Q: The target is a chagasin-domain protein (proteinase inhibitor I42) from Mycobacteriaceae: MNRRMLIAVIATALVLPGCSHTGPPPRQTVTVAVSYDDLLTHKTVTRQASLRVGDALTVSLGANPSTGYQWDSQAQISNGAVLTQTGHRTVAPDDGRPGASGSQEWTFEAMAPGTAAITTSYGQPWPGGQKQAWTFTAQVTVG

The starting binder is this nanobody, numbered sequentially: EVQLVESGGGVVQPGGSLRLSCVASRINFRYYVMAWYRQTPGNQRDWLATITAADKTYYADSVKGRFTVSRDNAKNTVYLQMNSLRPEDTALYYCRDYGNQYWGQGTLVTVSS

This is the structural model for those sequences.
């Protein structure tokens, strides 16, 4: 039985009372997050996300750069016409303890209706380093 | 935004030594894996050495024993000590921050008699 990590998919719409749905809906940011501890247990993780054109997607994956391992900063996207990466950054641990885990964040924008897969791998980025120790996939539908 | 500035290149005779520096304008520098590469005209950049956030080091076979990578997190700086230099070490030398896709201008090392 697959134990899926808690998916904190938060679609936040800033909708005021009395708003009509005759105009385009507000842009939303959807977030998919996988903690470092969950990745230690489940080395291959797949998540699903649903967006509308113009929405943003944030993917946050736990990481510990002190080990020399990191996620590939440029994610692979199966259909760039549907979804494009707009950014990436490394987020340091809150308490700054030596050896503490942090995260890496990617941002994407939904460009057109369709489906796309986002893939990234956790490994040592230099030639000859250990590759694909962990993998992450997001299966994204844009409507 | 990350900027990398390499320095310390110059002209040296075979058997000589140089120390290269790379200053990074990045917050939380201590969390990043840093590396050195070099490039000769018409060729791809060749990986030379990597240093992790925990100061573990890795080297290409071609420079192992002659080159040493180190870092100073207080100065946001990574170093490459190059000893026993050979004419084939002549190249433009770059540091790398694996968290981004950009390269600096590099620093030129020329080894000639």
């Amino acid at each position: 039985m697959n134990r899926r990590m808690l998916i904190a998919v938060i679609a936040t719409a800033l909708v005021l009372p009395g708003c009509s749905h005759t105009g385009p809906p507000p842009r939303q940011t959807v977030t998919v997050a996988v903690s470092y501890d969950d990745l230690l247990t489940h080395k291959t993780v797949t998540r699903q996300a649903s967006l509308r054109v113009g929405d943003a997607l944030t993917v946050s994956l736990g990481a510990n750069p002190s080990t020399g391992y990191q996620w590939d900063s440029q994610a692979q996207i199966s259909n760039g016409a549907v979804l494009t990466q707009t950014g990436h950054r490394t987020v340091a641990p809150d308490d700054g303890r030596p050896g503490a885990s942090g995260s890496q964040e990617w941002t994407f924008e939904a460009m057109a209706p369709g489906t796309a897969a986002i893939t990234t791998s956790y490994g040592q980025p230099w030639p000859g380093g250990q590759k694909q120790a962990w993998t992450f996939t997001a299966q994204v539908t844009v409507g | 935004e990350v900027q990398l500035v390499e320095s310390g290149g110059g002209v040296v005779q075979p058997g000589g030594s140089l120390r290269l520096s790379c200053v990074a304008s990045r917050i939380n520098f201590r969390y990043y894996v840093m590396a050195w590469y070099r490039q000769t005209p018409g060729n791809q950049r060749d990986w030379l050495a990597t240093i992790t956030a925990a100061d573990k080091t890795y080297y290409a076979d071609s420079v192992k024993g002659r080159f040493t990578v180190s870092r100073d997190n207080a100065k946001n700086t990574v170093y490459l000590q190059m000893n026993s230099l050979r004419p084939e070490d002549t190249a433009l030398y770059y540091c790398r921050d694996y968290g981004n896709q950009y390269w600096g201008q590099g620093t030129l090392v020329t080894v000639s008699s």

All structures and binding outcomes here are computed, not measured.

What happens to binding when the nanobody carries p.Asn28Ile, p.Ala54Tyr and p.Tyr58Lys?

A: Binding is predicted to deteriorate. In CDR2, Tyr54 reaches the target's Ser66 and Pro98 and hydrogen-bonds to its Gly99 backbone, but Ile28 finds no steady partner. Lys58 still meets the target's Trp126, though without an aromatic ring, and binder Tyr98 loses that tryptophan. Poorer packing there may outweigh the gains. The starting design remains the running best.

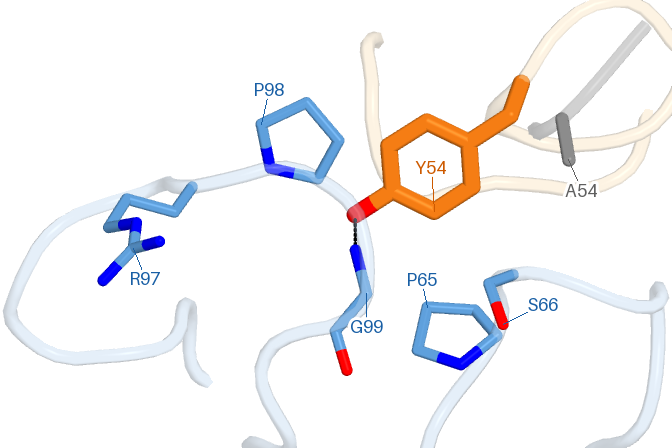
Position 54 with p.Ala54Tyr, old side chain gray and new orange, beside target Ser66, Pro98 and Gly99 in blue. In every panel, a dashed line is a polar contact in that particular model; the text follows the consensus of the predictions, so the two can differ.

Q: Is a mutant with p.Val33Ile, p.Asp55Gly and p.Gln101Gly likely to gain or lose affinity?

A: It is predicted to gain affinity. In CDR1, Val33 touches the target's Gly68 and Trp126; isoleucine, one carbon larger, also reaches Tyr69, Gln70 and Pro125. Neither new glycine makes steady contact. Better filling between these target loops is the likeliest explanation, though the mutations come together. All three enter the running best.

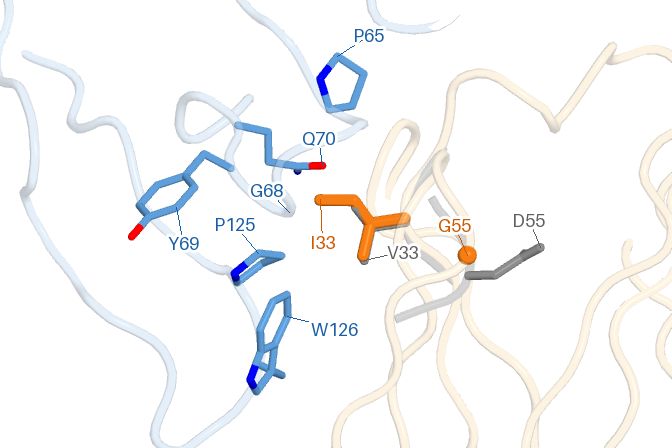
The p.Val33Ile and p.Asp55Gly sites, with target Gly68, Tyr69, Gln70, Pro125 and Trp126.

Q: Do p.Thr50Ile, p.Thr52Gln and p.Tyr98Ile strengthen the binder's hold?

A: No, predicted binding gets much weaker, and no reliable complex emerges. In the running best, CDR2's Thr50 and Thr52 rest on the target's Trp126 and Gly68, while CDR3's Tyr98 covers its Pro125 and Trp126. Enlarging both threonines while removing the ring may spoil that fit.

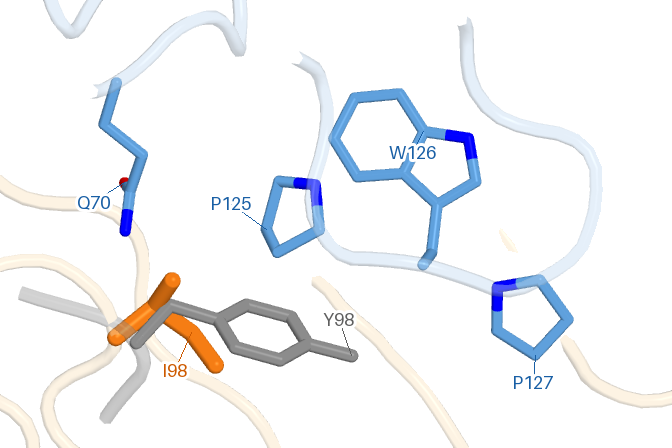
The p.Tyr98Ile site, with target Gln70, Pro125 and Trp126.

Q: Judge p.Ala54Gln, p.Tyr58Ile and p.Tyr98Leu: does binding drop?

A: Yes, it is expected to drop sharply. Gln54 and Ile58 keep their respective target partners, Ser66 and Trp126. Leu98 keeps the backbone hydrogen bond to the target's Gln70 and the contact with Pro125, but loses Trp126. Branched aliphatic side chains may cover the tryptophan less well than two flat tyrosine rings.

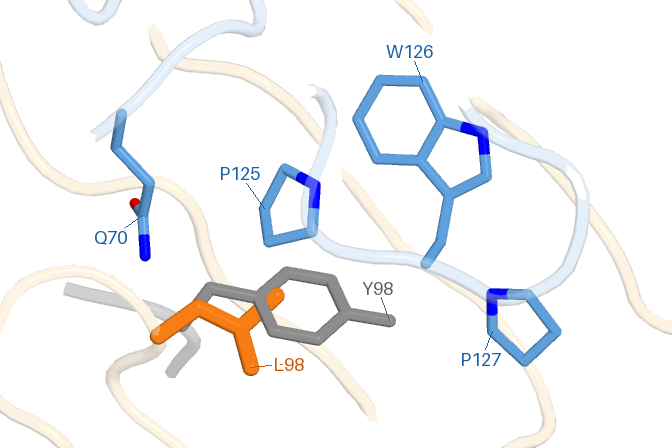
A close view of p.Tyr98Leu near target Gln70, Pro125 and Trp126.

Q: Is the mutant with p.Tyr31Arg, p.Ile33Val and p.Ala53Lys worth pursuing?

A: No, it is predicted to bind far worse. Tyr31 in CDR1 lies against the target's Ala92 and Pro93, whereas arginine settles on nothing. Returning to Val33 gives up target Tyr69, Gln70 and Pro125, and position 53 trades target Pro65 for Ser66. Thinner nonpolar packing plausibly explains the loss.

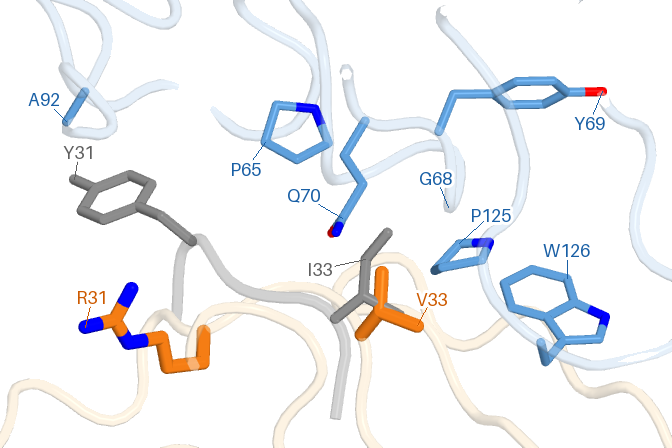
The p.Ile33Val and p.Tyr31Arg sites, with target Gly68, Gln70, Ala92 and Trp126.

Q: Do p.Ile33Lys, p.Tyr58Met and p.Tyr98Trp represent an improvement?

A: No, the prediction is a large regression, with the binder's placement uncertain. All three original residues touch the target's Trp126. Lysine would bring a charge into close packing, methionine removes a ring, and tryptophan adds bulk, but their separate effects are unknown.

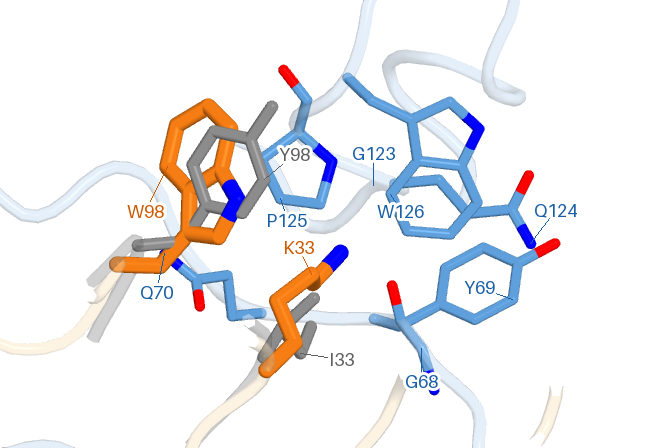
The p.Tyr98Trp and p.Ile33Lys side chains, laid onto the earlier pose near target Gln70, Pro125 and Trp126.

Q: What happens with p.Thr50Ile, p.Tyr58Arg and p.Tyr98Gln?

A: Binding probably deteriorates greatly. Ile50 adds the target's Pro125, Arg58 stays against its Trp126, and Gln98 gains a hydrogen bond to its Pro125 backbone. Binder Asn100 also bonds to target His88. Yet binder positions 33 and 98 both lose Trp126, suggesting that extra hydrogen bonds do not make up for that packing.

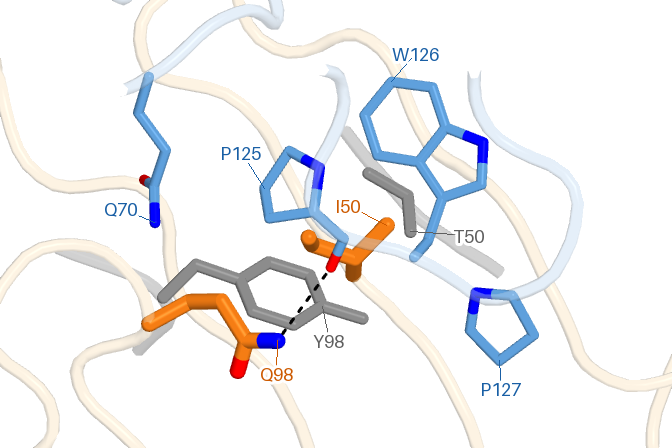
The p.Tyr98Gln and p.Thr50Ile sites, with target Gln70, Pro125 and Trp126.

Q: Would p.Asn28Thr, p.Lys56Thr and p.Asn100Glu gain or lose affinity?

A: They are likely to gain affinity. Asn100 in CDR3 has no steady partner, but the longer glutamate reaches a target strand, hydrogen-bonding to His88 and to Thr90's side chain and backbone while resting against Arg89. Thr28 picks up target Ala92, Thr56 makes no lasting contact, and binder Tyr31 and Ile33 now touch target Pro65. The new polar anchor probably contributes most, although it is not tested alone. All three mutations join the running best.

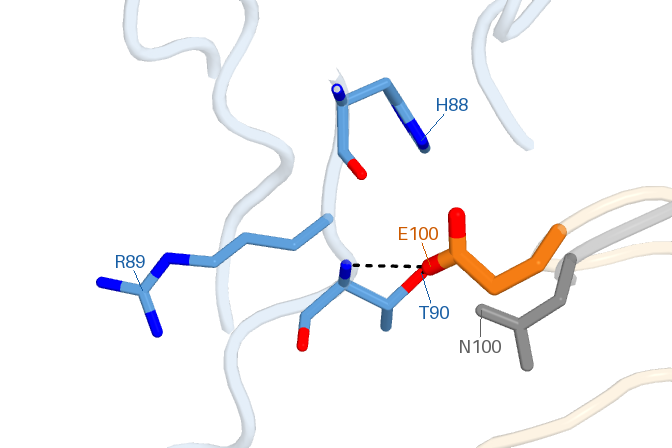
The p.Asn100Glu site, with target His88, Arg89 and Thr90.

Q: Do p.Tyr32Leu, p.Thr50Val and p.Tyr98Glu tighten the hold on the target?

A: No, modelled binding is far weaker. Leu32 in CDR1 loses the tyrosine's contact with target Thr90. Val50 still touches target Trp126, but Glu98 does not, although its backbone bond to target Gln70 survives. A carboxylate seems a poor substitute for a ring beside proline and tryptophan.

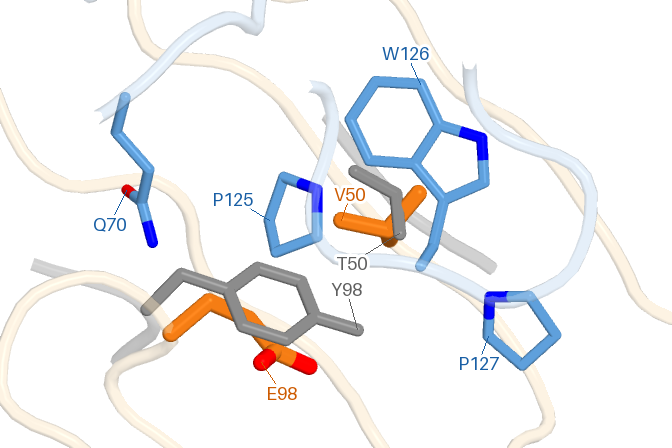
A close view of p.Tyr98Glu and p.Thr50Val near target Gln70, Pro125 and Trp126.

Q: With p.Tyr31Arg, p.Ala54Arg and p.Tyr98Arg, does binding fall?

A: Yes, it is predicted to fall steeply, with no dependable binding arrangement. Both tyrosines normally lie against target prolines, and Ala54 sits against target Ser66. Long, charged arginines may suit these largely uncharged surfaces poorly.

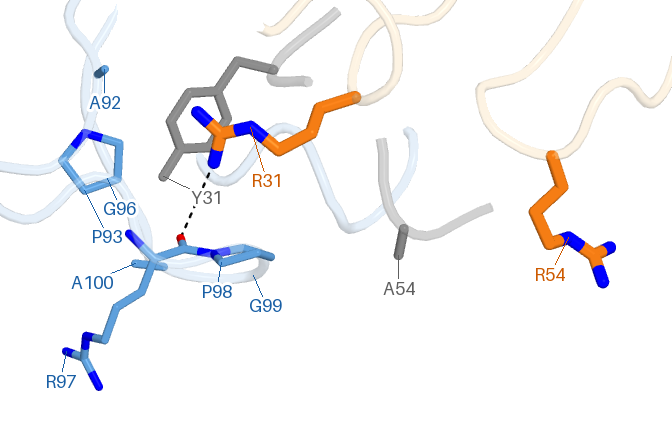
The p.Tyr31Arg and p.Ala54Arg sites, with target Ala92, Pro93, Arg97 and Pro98.

Q: Is the combination of p.Ile33Thr, p.Ala53Phe and p.Gly99Val worth pursuing?

A: No, its computed binding is much worse. The binder shifts, and the smaller, polar Thr33 only grazes the target. Phe53 moves to target Ser66, losing alanine's packing and backbone hydrogen bond with Pro65, while Val99 merely brushes target Gln70. Binder Tyr31 and Tyr32 also lose contacts. Underfilling one site while enlarging others may unseat the loops.

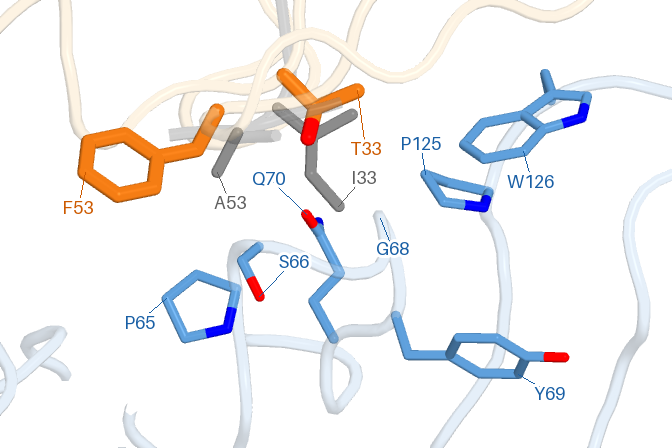
The p.Ile33Thr and p.Ala53Phe sites, with target Pro65, Ser66, Gly68 and Trp126.

Q: Are p.Tyr31Asp, p.Ile33Val and p.Tyr98Pro an improvement?

A: No, a major regression is predicted, and the complex cannot be placed with confidence. Aspartate removes the ring lying on target Pro65, Ala92 and Pro93, and valine shortens position 33. Proline removes another ring and has no backbone NH, which could disturb the bond to target Gln70.

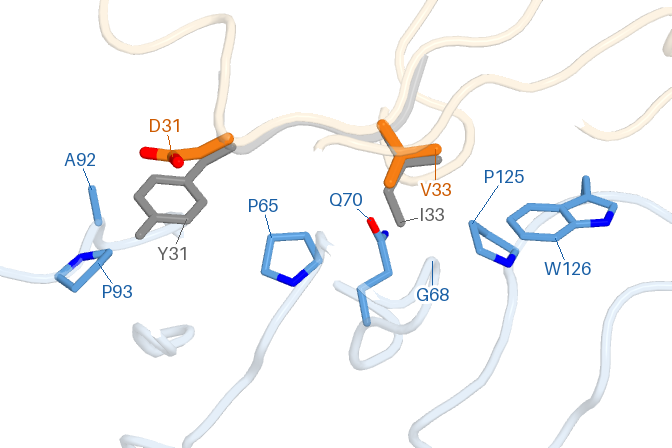
The p.Tyr31Asp and p.Ile33Val side chains, laid onto the earlier pose near target Pro65, Ala92, Pro93 and Trp126.

Q: What do p.Ile33Thr, p.Thr50Arg and p.Ala54Pro do to binding?

A: It probably deteriorates badly, and no trustworthy structure of the pair results. Ile33 and Thr50 both adjoin the target's Trp126, so threonine may underfill that space while arginine crowds it. Proline could also reshape CDR2 beside target Ser66.

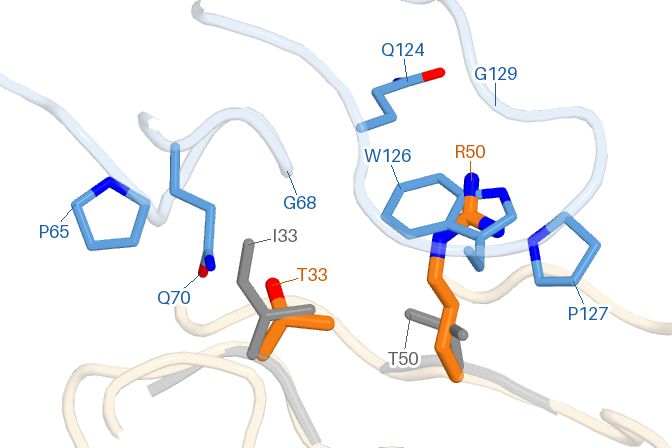
The p.Ile33Thr and p.Thr50Arg side chains, laid onto the earlier pose near target Gly68, Gln70 and Trp126.

Q: Assess p.Tyr32Thr, p.Ile33Leu and p.Tyr58Asp: is affinity gained or lost?

A: Much is likely to be lost. Thr32 no longer reaches target Thr90, and binder Glu100 loses a hydrogen bond there. Leu33 keeps target Gly68, Pro125 and Trp126 but misses Pro65 and Gln70, so branching may matter as well as size. Asp58 hydrogen-bonds to target Trp126, evidently without offsetting the losses.

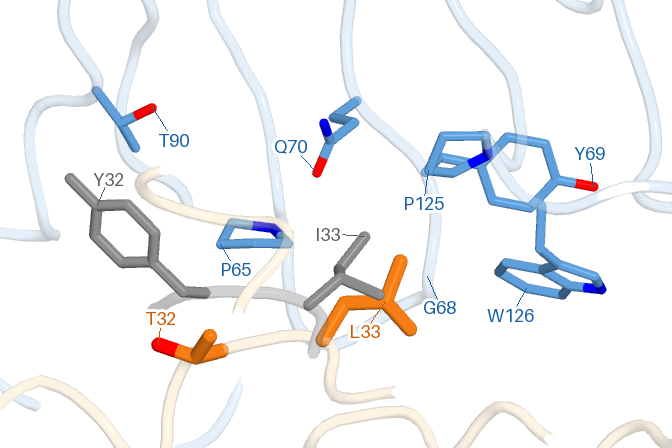
The p.Ile33Leu and p.Tyr32Thr sites, with target Pro65, Gln70, Thr90 and Trp126.

Q: Do p.Tyr31Asn, p.Tyr98Phe and p.Gly99Glu strengthen binding?

A: No, predicted binding is much weaker. Phe98 preserves the tyrosine's contacts, but Asn31 only skims target Pro65 and Ala92 and loses Pro93. Glu99 bonds to target Ser73 and Thr90, while binder Tyr32 loses Thr90 and Glu100 loses its bond to that residue's backbone. The missing ring at 31 and competition between the glutamates are both plausible causes.

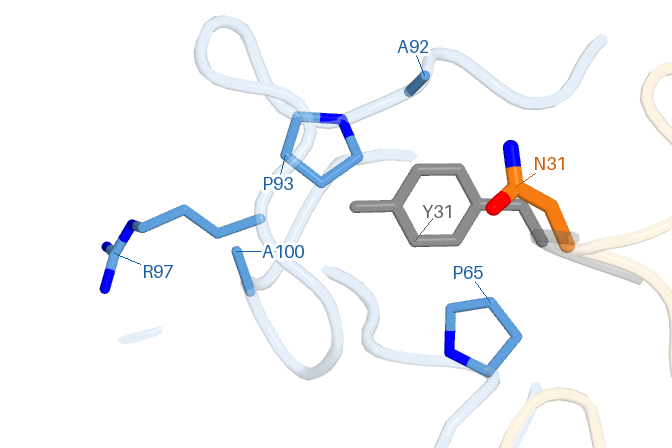
The p.Tyr31Asn site, with target Pro65, Ala92 and Pro93.

Q: Which design comes out best overall?

A: The one carrying p.Asn28Thr, p.Val33Ile, p.Asp55Gly, p.Lys56Thr, p.Asn100Glu and p.Gln101Gly. It has a confidently modelled interface and is predicted to bind far better than the start: EVQLVESGGGVVQPGGSLRLSCVASRITFRYYIMAWYRQTPGNQRDWLATITAAGTTYYADSVKGRFTVSRDNAKNTVYLQMNSLRPEDTALYYCRDYGEGYWGQGTLVTVSS

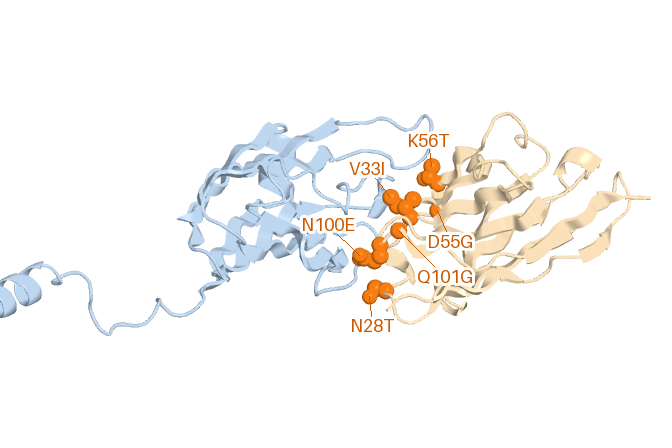
The whole final complex, target pale blue and binder pale orange, with side chains that differ from the start as orange spheres.

Q: What does this target want from a binder?

A: The predictions favor close packing around the target's Trp126, supplied by binder Ile33, Thr50, Tyr58, Tyr98 and framework Trp47. Isoleucine at 33 also bridges to target Pro65, Gly68 and Gln70. They favor tyrosines at binder 31 and 32, against target Pro65, Ala92, Pro93 and Thr90, and small residues at 52 to 54, beside target Pro65, Ser66 and Gly68. Glutamate at binder 100, next to Gly99, provides a polar anchor on target His88 and Thr90.

They disfavor shrinking or charging position 33, crowding CDR2, and trading interface rings for polar or aliphatic side chains, even when hydrogen bonds are gained. Because every mutant combines several mutations, these preferences for individual positions remain inferences.